Researcher: The target is a DUF2642 domain-containing protein from a Verrucomicrobiota bacterium.

Its sequence is: MRGYKRFAINALIWCVRLDLNQHACSMIEDIKRLVKSNPFKSFSIHLASGEVVVTSADTISISPKGDRINVFTSDGNFHLINAVQITELEVA

The starting minibinder is: DEEEEEEREREMRRKLKQLRKLFKKFGFNVEIIVESRTTVIIKISKSAMRRLMKSKAFAHILPFMTKLVSKFMISINIVGVPD

Here is the predicted structure of the unmutated complex.
Amino acid sequence: MRGYKRFAINALIWCVRLDLNQHACSMIEDIKRLVKSNPFKSFSIHLASGEVVVTSADTISISPKGDRINVFTSDGNFHLINAVQITELEVA
Amino acid sequence: DEEEEEEREREMRRKLKQLRKLFKKFGFNVEIIVESRTTVIIKISKSAMRRLMKSKAFAHILPFMTKLVSKFMISINIVGVPD
């Protein structure tokens, strides 16, 4: 049944999207806790493209909507990260 | 589907060309690479990177990049490369 198979695929896509939003929100809340930690502990944001290392609370900011993260890294680069793309956080 | 993904890719590349022009408007030559479906790399010289981050130009460029990140569900990395 092609119509049923397409409908089931669309429902699966919607369920995956909801999971991604919940995952992204959880990652953002974890990042907020790490940024506020005292003493600050360096952590890594893992993406499919590689890792982004956060070495100071002053180098990272979270958008007001909580869906994007800006990071200035110690190598002088800039990363504008969509929170849905974060696969893992690793604390050093 | 494949047709929708092709349309998304074309629109994204048009917007990336606009982004390159915006960099150029402020005096920055950049190379923009679509590394994957989720990742865009902007290559700029290390000296130009330092100028960009200290300039008022970044205040105009960042909102444009932010819209692309949201619309296309991508991340954008600006990488300083040796000349």

Every structure and every effect on binding discussed here is a computational prediction, not a measurement.

The first candidate is Phe58Ile. In the binder's third helix, Phe58 rests against target Phe78. What happens with isoleucine there?

Modeller: Predicted affinity falls sharply, so the starting design remains the incumbent, the design to beat. Ile58 has no lasting contact with the target, and binder Met49 also loses its contact with target Asn77. Isoleucine is hydrophobic too, but its shorter, branched side chain probably cannot reach the surface that the ring covers.

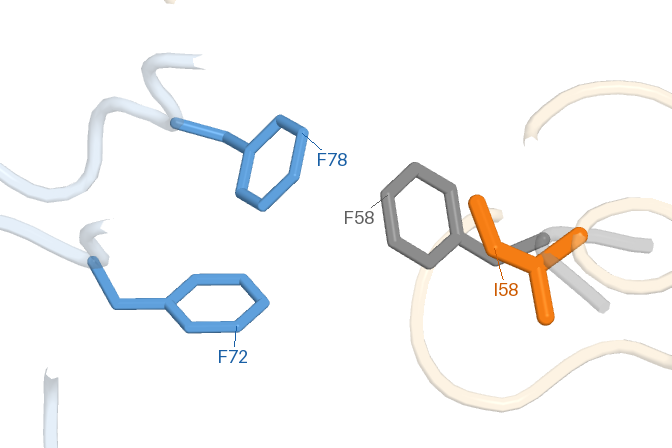
Phe58Ile is shown with target Phe72 and Phe78, with the old side chain in gray, the new one in orange and target residues in blue. Each close-up shows one of several predicted models, with close polar atoms joined by dashes; the description keeps to bonds found in a majority of the models.

Researcher: Binder Ile74, in a loop, only grazes target Asn82. How does Ile74His fare?

Modeller: It underperforms the incumbent in silico and is dropped. His74 makes a backbone-to-backbone hydrogen bond with target Asn82, and both touches and hydrogen-bonds to target Gln85. However, binder Met73 loses its contact with target Val84 and its backbone bond to Gln85, while binder Thr39 leaves target Ser49. The new interactions seem not to repay the ones they displace.

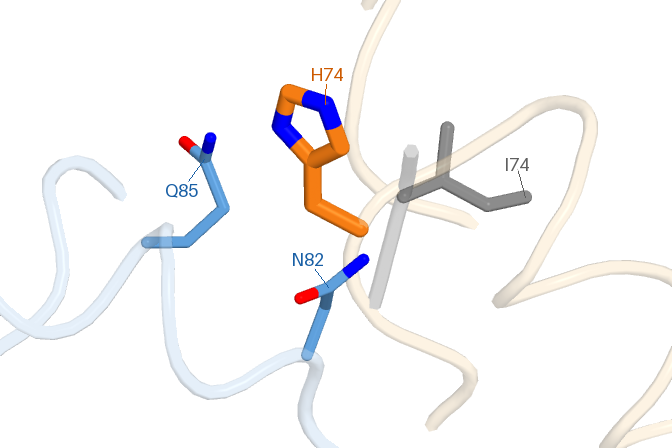
Ile74His is shown with target Asn82 and Gln85.

Researcher: What about Met53Val, in the binder's second helix? The methionine lies against target Phe72 and Phe78.

Modeller: Predicted affinity is essentially unchanged, and the incumbent keeps Met53. Valine still meets target Phe72 but no longer reaches Phe78, which suggests that this position's contact with Phe78 contributes little.

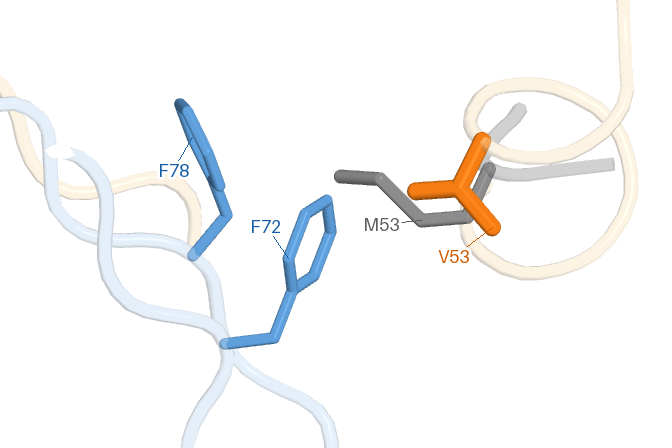
Met53Val is shown with target Phe72 and Phe78.

Researcher: Binder Val69, in the third helix, sits against target Arg68, Leu80 and Asn82, and its backbone hydrogen-bonds to that asparagine. What does Val69Arg do?

Modeller: The mutation is computed to be unfavorable, so valine stays. The arginine keeps those contacts, touches target Ile81, and adds hydrogen bonds to target Asn70 and the backbone of target Asp67, Ile69 and Ile81. Binder Met65 and Ile76 also gain contact with target Leu80. But the new positive charge lies close to target Arg68, binder Ser70 loses its bond to that residue, and binder Leu62 comes off target Phe78. Repulsion and these losses plausibly outweigh the gains.

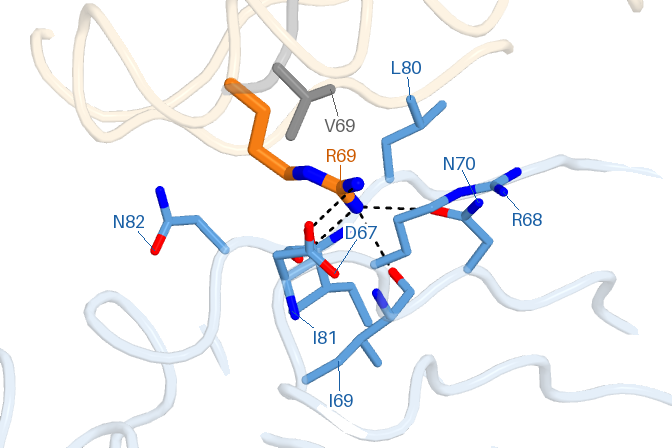
Val69Arg is shown with target residues including Asp67, Arg68, Asn70, Leu80 and Asn82.

Researcher: In the binder's third strand, Val79 contacts target Asn77. How does Val79Pro compare?

Modeller: It underperforms badly in silico and is set aside. The binder cannot be placed reliably on the target, so there are no new contacts to interpret. In the incumbent, binder Ile76 and Ile78 pair through their backbones with target Leu80 and Phe78. Proline lacks an amide hydrogen and restricts backbone shape, so it may distort the strand that makes this pairing.

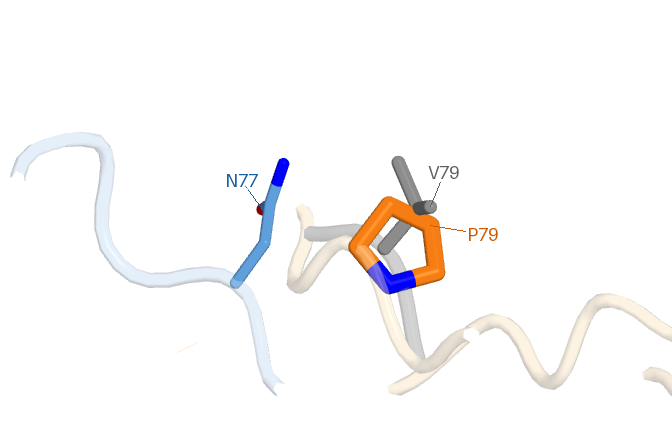
Val79Pro is shown with target Asn77.

Researcher: Binder Glu35, in the first strand, brushes target Ser49. What comes of Glu35Val?

Modeller: It is computed to be about neutral and is not carried forward. Val35 makes no consistent contact with the target. Since removing a charge matters so little, the position is probably peripheral to the interface.

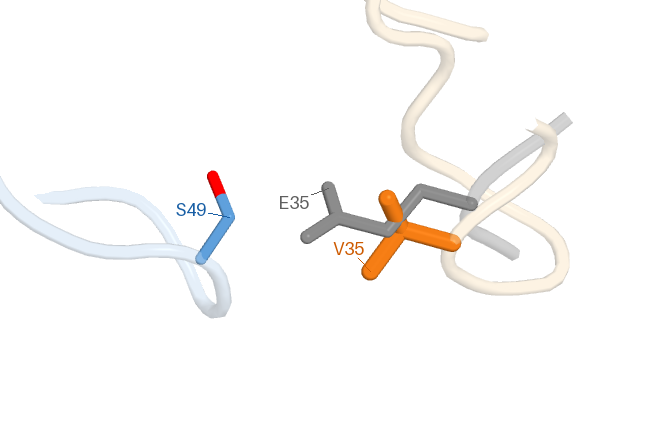
Glu35Val is shown with target Ser49.

Researcher: Met65, in the binder's third helix, lightly touches target Phe78 and Leu80. What is the result of Met65Trp?

Modeller: Predicted affinity falls steeply, and the incumbent stands. No trustworthy arrangement of the complex emerges, so contacts cannot explain the result. One possibility is that the large, rigid indole does not fit a space that accommodates flexible methionine.

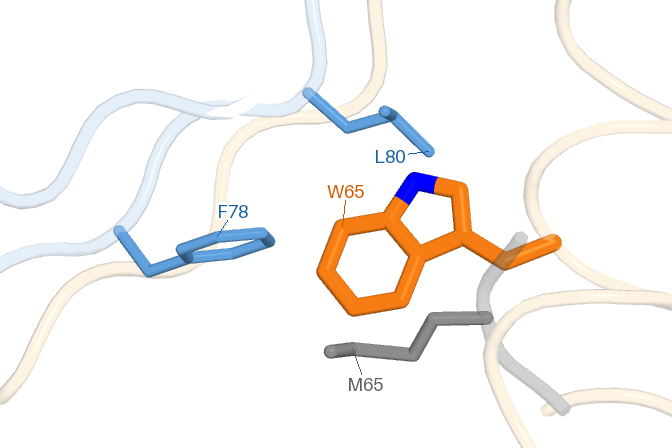
Met65Trp is shown with target Phe78 and Leu80.

Researcher: Further along that helix, binder Ser70 hydrogen-bonds to target Arg68. And with Ser70His?

Modeller: That candidate underperforms in silico, so serine is retained. The bond to target Arg68 disappears, leaving His70 with only a glancing contact to target Asp67. The small hydroxyl seems better placed than an imidazole ring to accept a hydrogen bond from the arginine.

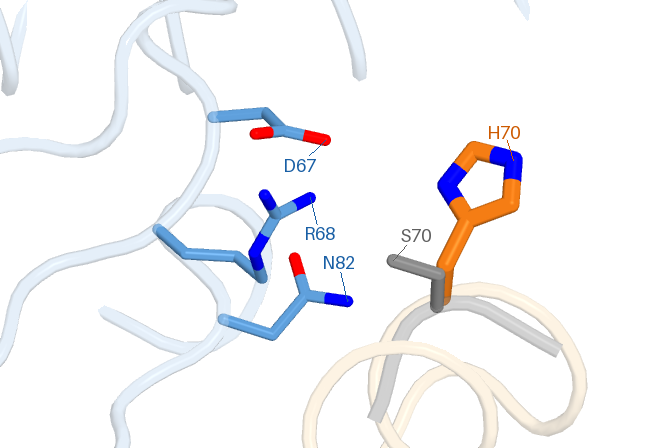
Ser70His is shown with target Asp67, Arg68 and Asn82.

Researcher: The binder's own Asn77, in its third strand, lies against target His79 and hydrogen-bonds to it. What does Asn77Ser do?

Modeller: Predicted affinity rises, and this candidate becomes the incumbent. Ser77 preserves both interactions with target His79, and binder Met65 now settles against target Leu80. A smaller polar side chain may let the surfaces fit more closely while still supplying the hydrogen bond.

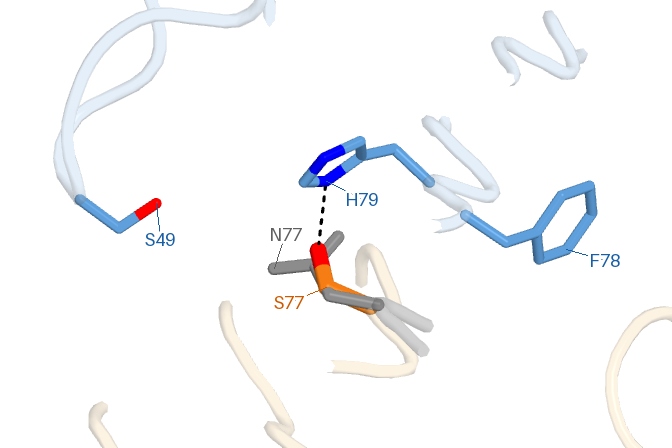
Asn77Ser is shown with target Ser49, Phe78 and His79.

Researcher: With Ser77 in place, what about Phe58Tyr? This is the third-helix ring that meets target Phe78.

Modeller: It is computed to be unfavorable, and Phe58 stays. Tyr58 still contacts target Phe78, so the contacts alone do not account for the drop. The added hydroxyl may be awkward to accommodate in nonpolar surroundings. Together with the isoleucine result, this suggests a preference for a plain aromatic ring.

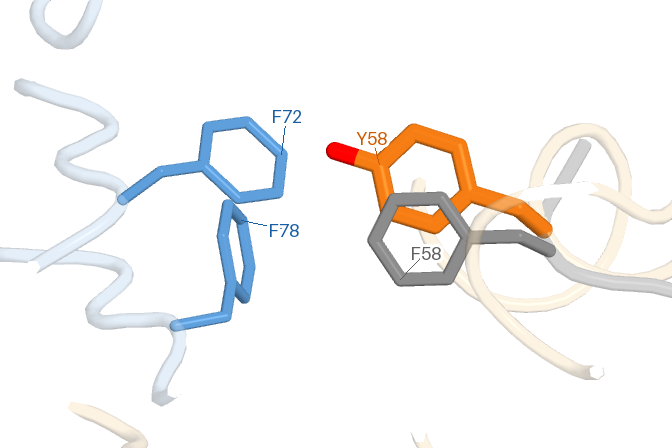
Phe58Tyr is shown with target Phe72 and Phe78.

Researcher: Binder Gly80, in the third strand, uses its backbone to hydrogen-bond to target Asn77. How does Gly80Ala turn out?

Modeller: The two designs perform about equally in silico, so the incumbent keeps glycine. Ala80 makes the same bond. That interaction needs no side chain, and an added methyl group apparently neither helps nor obstructs it.

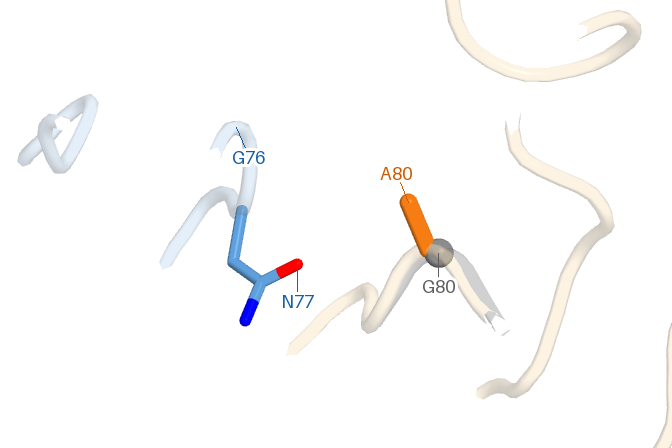
Gly80Ala is shown with target Gly76 and Asn77.

Researcher: In the incumbent's third helix, Met65 now rests on target Phe78 and Leu80. What follows from Met65Glu?

Modeller: The change is computed to be strongly unfavorable and is discarded. Glu65 retains only a faint contact with target Leu80, and the binder shifts on the target. Burying a carboxylate against nonpolar side chains is costly, which probably drives the shift. Given the tryptophan result, both size and polarity appear to matter here.

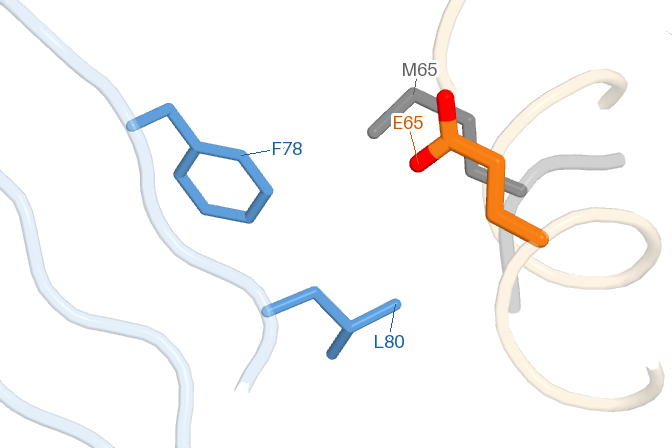
Met65Glu is shown with target Phe78 and Leu80.

Researcher: Ser75, in the binder's third strand, hydrogen-bonds to the backbone of target Asn82. How does Ser75Asn compare?

Modeller: It outperforms the incumbent in silico and replaces it, carrying Ser77 along. Asn75 keeps the bond to the target backbone and adds contacts with target Ile81 and Gln85. The longer side chain likely helps by covering more surface without giving up the polar anchor.

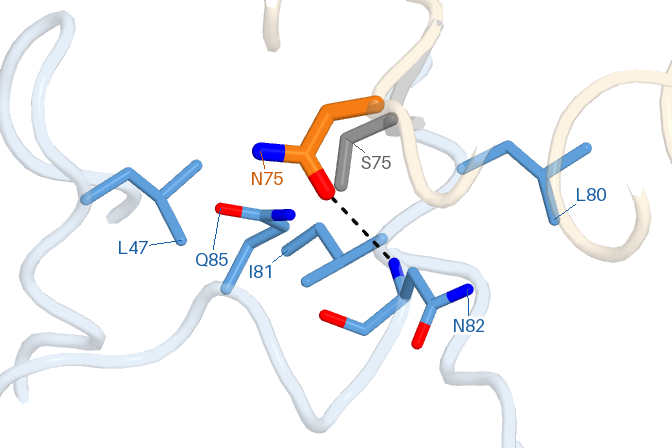
Ser75Asn is shown with target residues including Ile81, Asn82 and Gln85.

Researcher: In the same strand, binder Ser77 touches and hydrogen-bonds to target His79. What happens with Ser77Phe?

Modeller: Predicted affinity falls a long way, so Ser77 remains. The ring contacts target Leu47 and His79 but cannot make the hydrogen bond. Binder Met53 regains a contact with target Phe78 that the incumbent lacks, while binder Met65 loses target Leu80. With serine ahead of both asparagine and phenylalanine, this site seems to suit a small side chain that can hydrogen-bond.

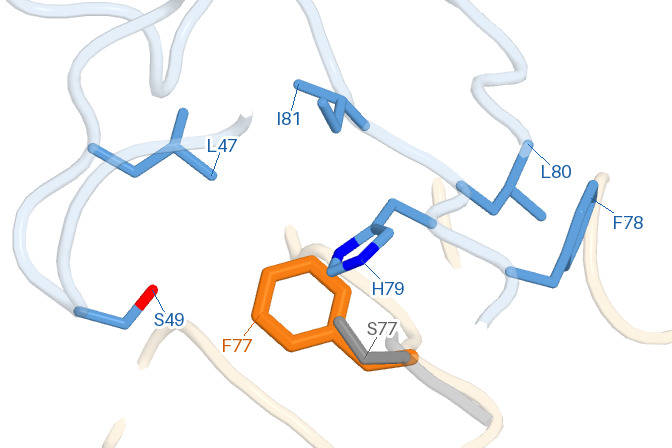
Ser77Phe is shown with target residues including Leu47, Phe78, His79 and Leu80.

Researcher: The binder's loop residue Met73 contacts target Leu20 and Val84, and its backbone hydrogen-bonds to target Gln85. What about Met73Gly?

Modeller: Predicted affinity hardly moves, and the incumbent is unchanged. Gly73 gives up both hydrophobic contacts but holds the backbone bond. The methionine side chain therefore seems to add little overall, even though it touches the target.

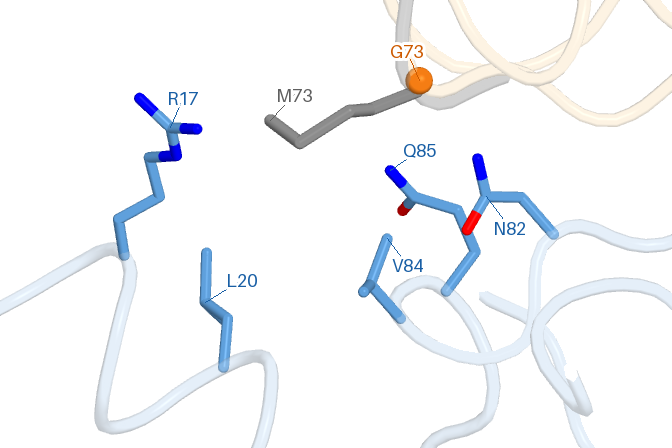
Met73Gly is shown with target residues including Leu20, Val84 and Gln85.

Researcher: Binder Val79, in the third strand, still lies against target Asn77. How does Val79Ile fare?

Modeller: It comes out roughly level in silico, so valine is kept. Ile79 makes the same contact. Both residues are beta-branched and well suited to strands, which fits the idea that proline's penalty here comes from its effect on the backbone.

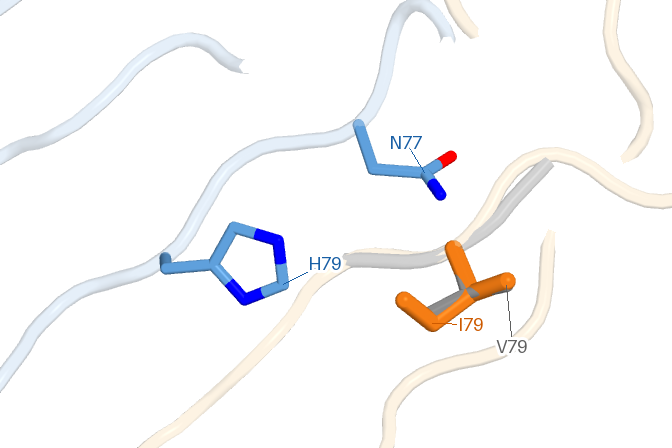
Val79Ile is shown with target Asn77 and His79.

Researcher: Which design is best overall?

Modeller: The one carrying Asn77Ser and Ser75Asn, both in the third strand. Each mutation raises predicted affinity at its own step. The resulting design far outperforms the start in silico, and its interface is predicted with confidence.

Its sequence is: DEEEEEEREREMRRKLKQLRKLFKKFGFNVEIIVESRTTVIIKISKSAMRRLMKSKAFAHILPFMTKLVSKFMINISIVGVPD

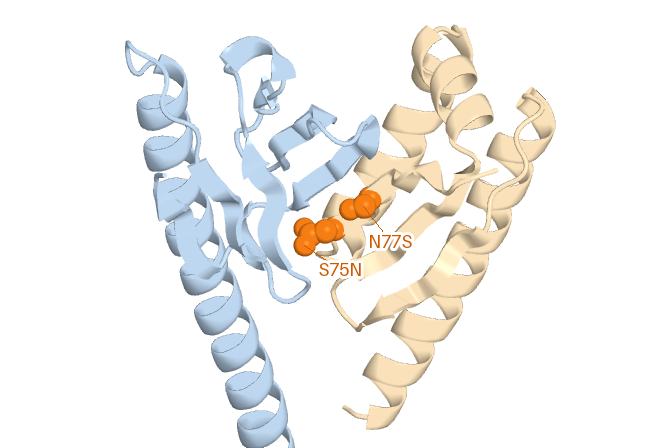
The whole final complex is shown with the target in pale blue, the binder in pale orange and the side chains changed by Ser75Asn and Asn77Ser as orange spheres.

Researcher: What does this target want from a binder?

Modeller: The predictions favor a binder strand laid along the target's strand, with binder Ile76 and Ile78 making backbone bonds to target Leu80 and Phe78. On the binder strand, they favor compact polar side chains at two sites: asparagine at 75, reaching target Ile81, Asn82 and Gln85, and serine at 77, bonding to target His79. Either valine or isoleucine suits binder position 79.

Beside the strand, the modelled interface has the binder's third helix covering target Phe78 and Leu80 with Phe58, Leu62, Met65 and Val69. Among the variants tried, the preference is for a plain aromatic ring at 58, a flexible nonpolar chain at 65 and a small uncharged one at 69, with serine at 70 bonding to target Arg68. Binder positions 35, 53, 73 and 80 each tolerate the one substitution tried.

The predictions argue against proline in the pairing strand, a bulky ring at binder position 65 or 77, a negative charge facing target Phe78 and Leu80, and a positive charge beside target Arg68. As Ile74His and Val69Arg suggest, extra hydrogen bonds need not raise predicted affinity when neighboring contacts are lost. The favored mutations keep an existing hydrogen bond and improve the fit around it.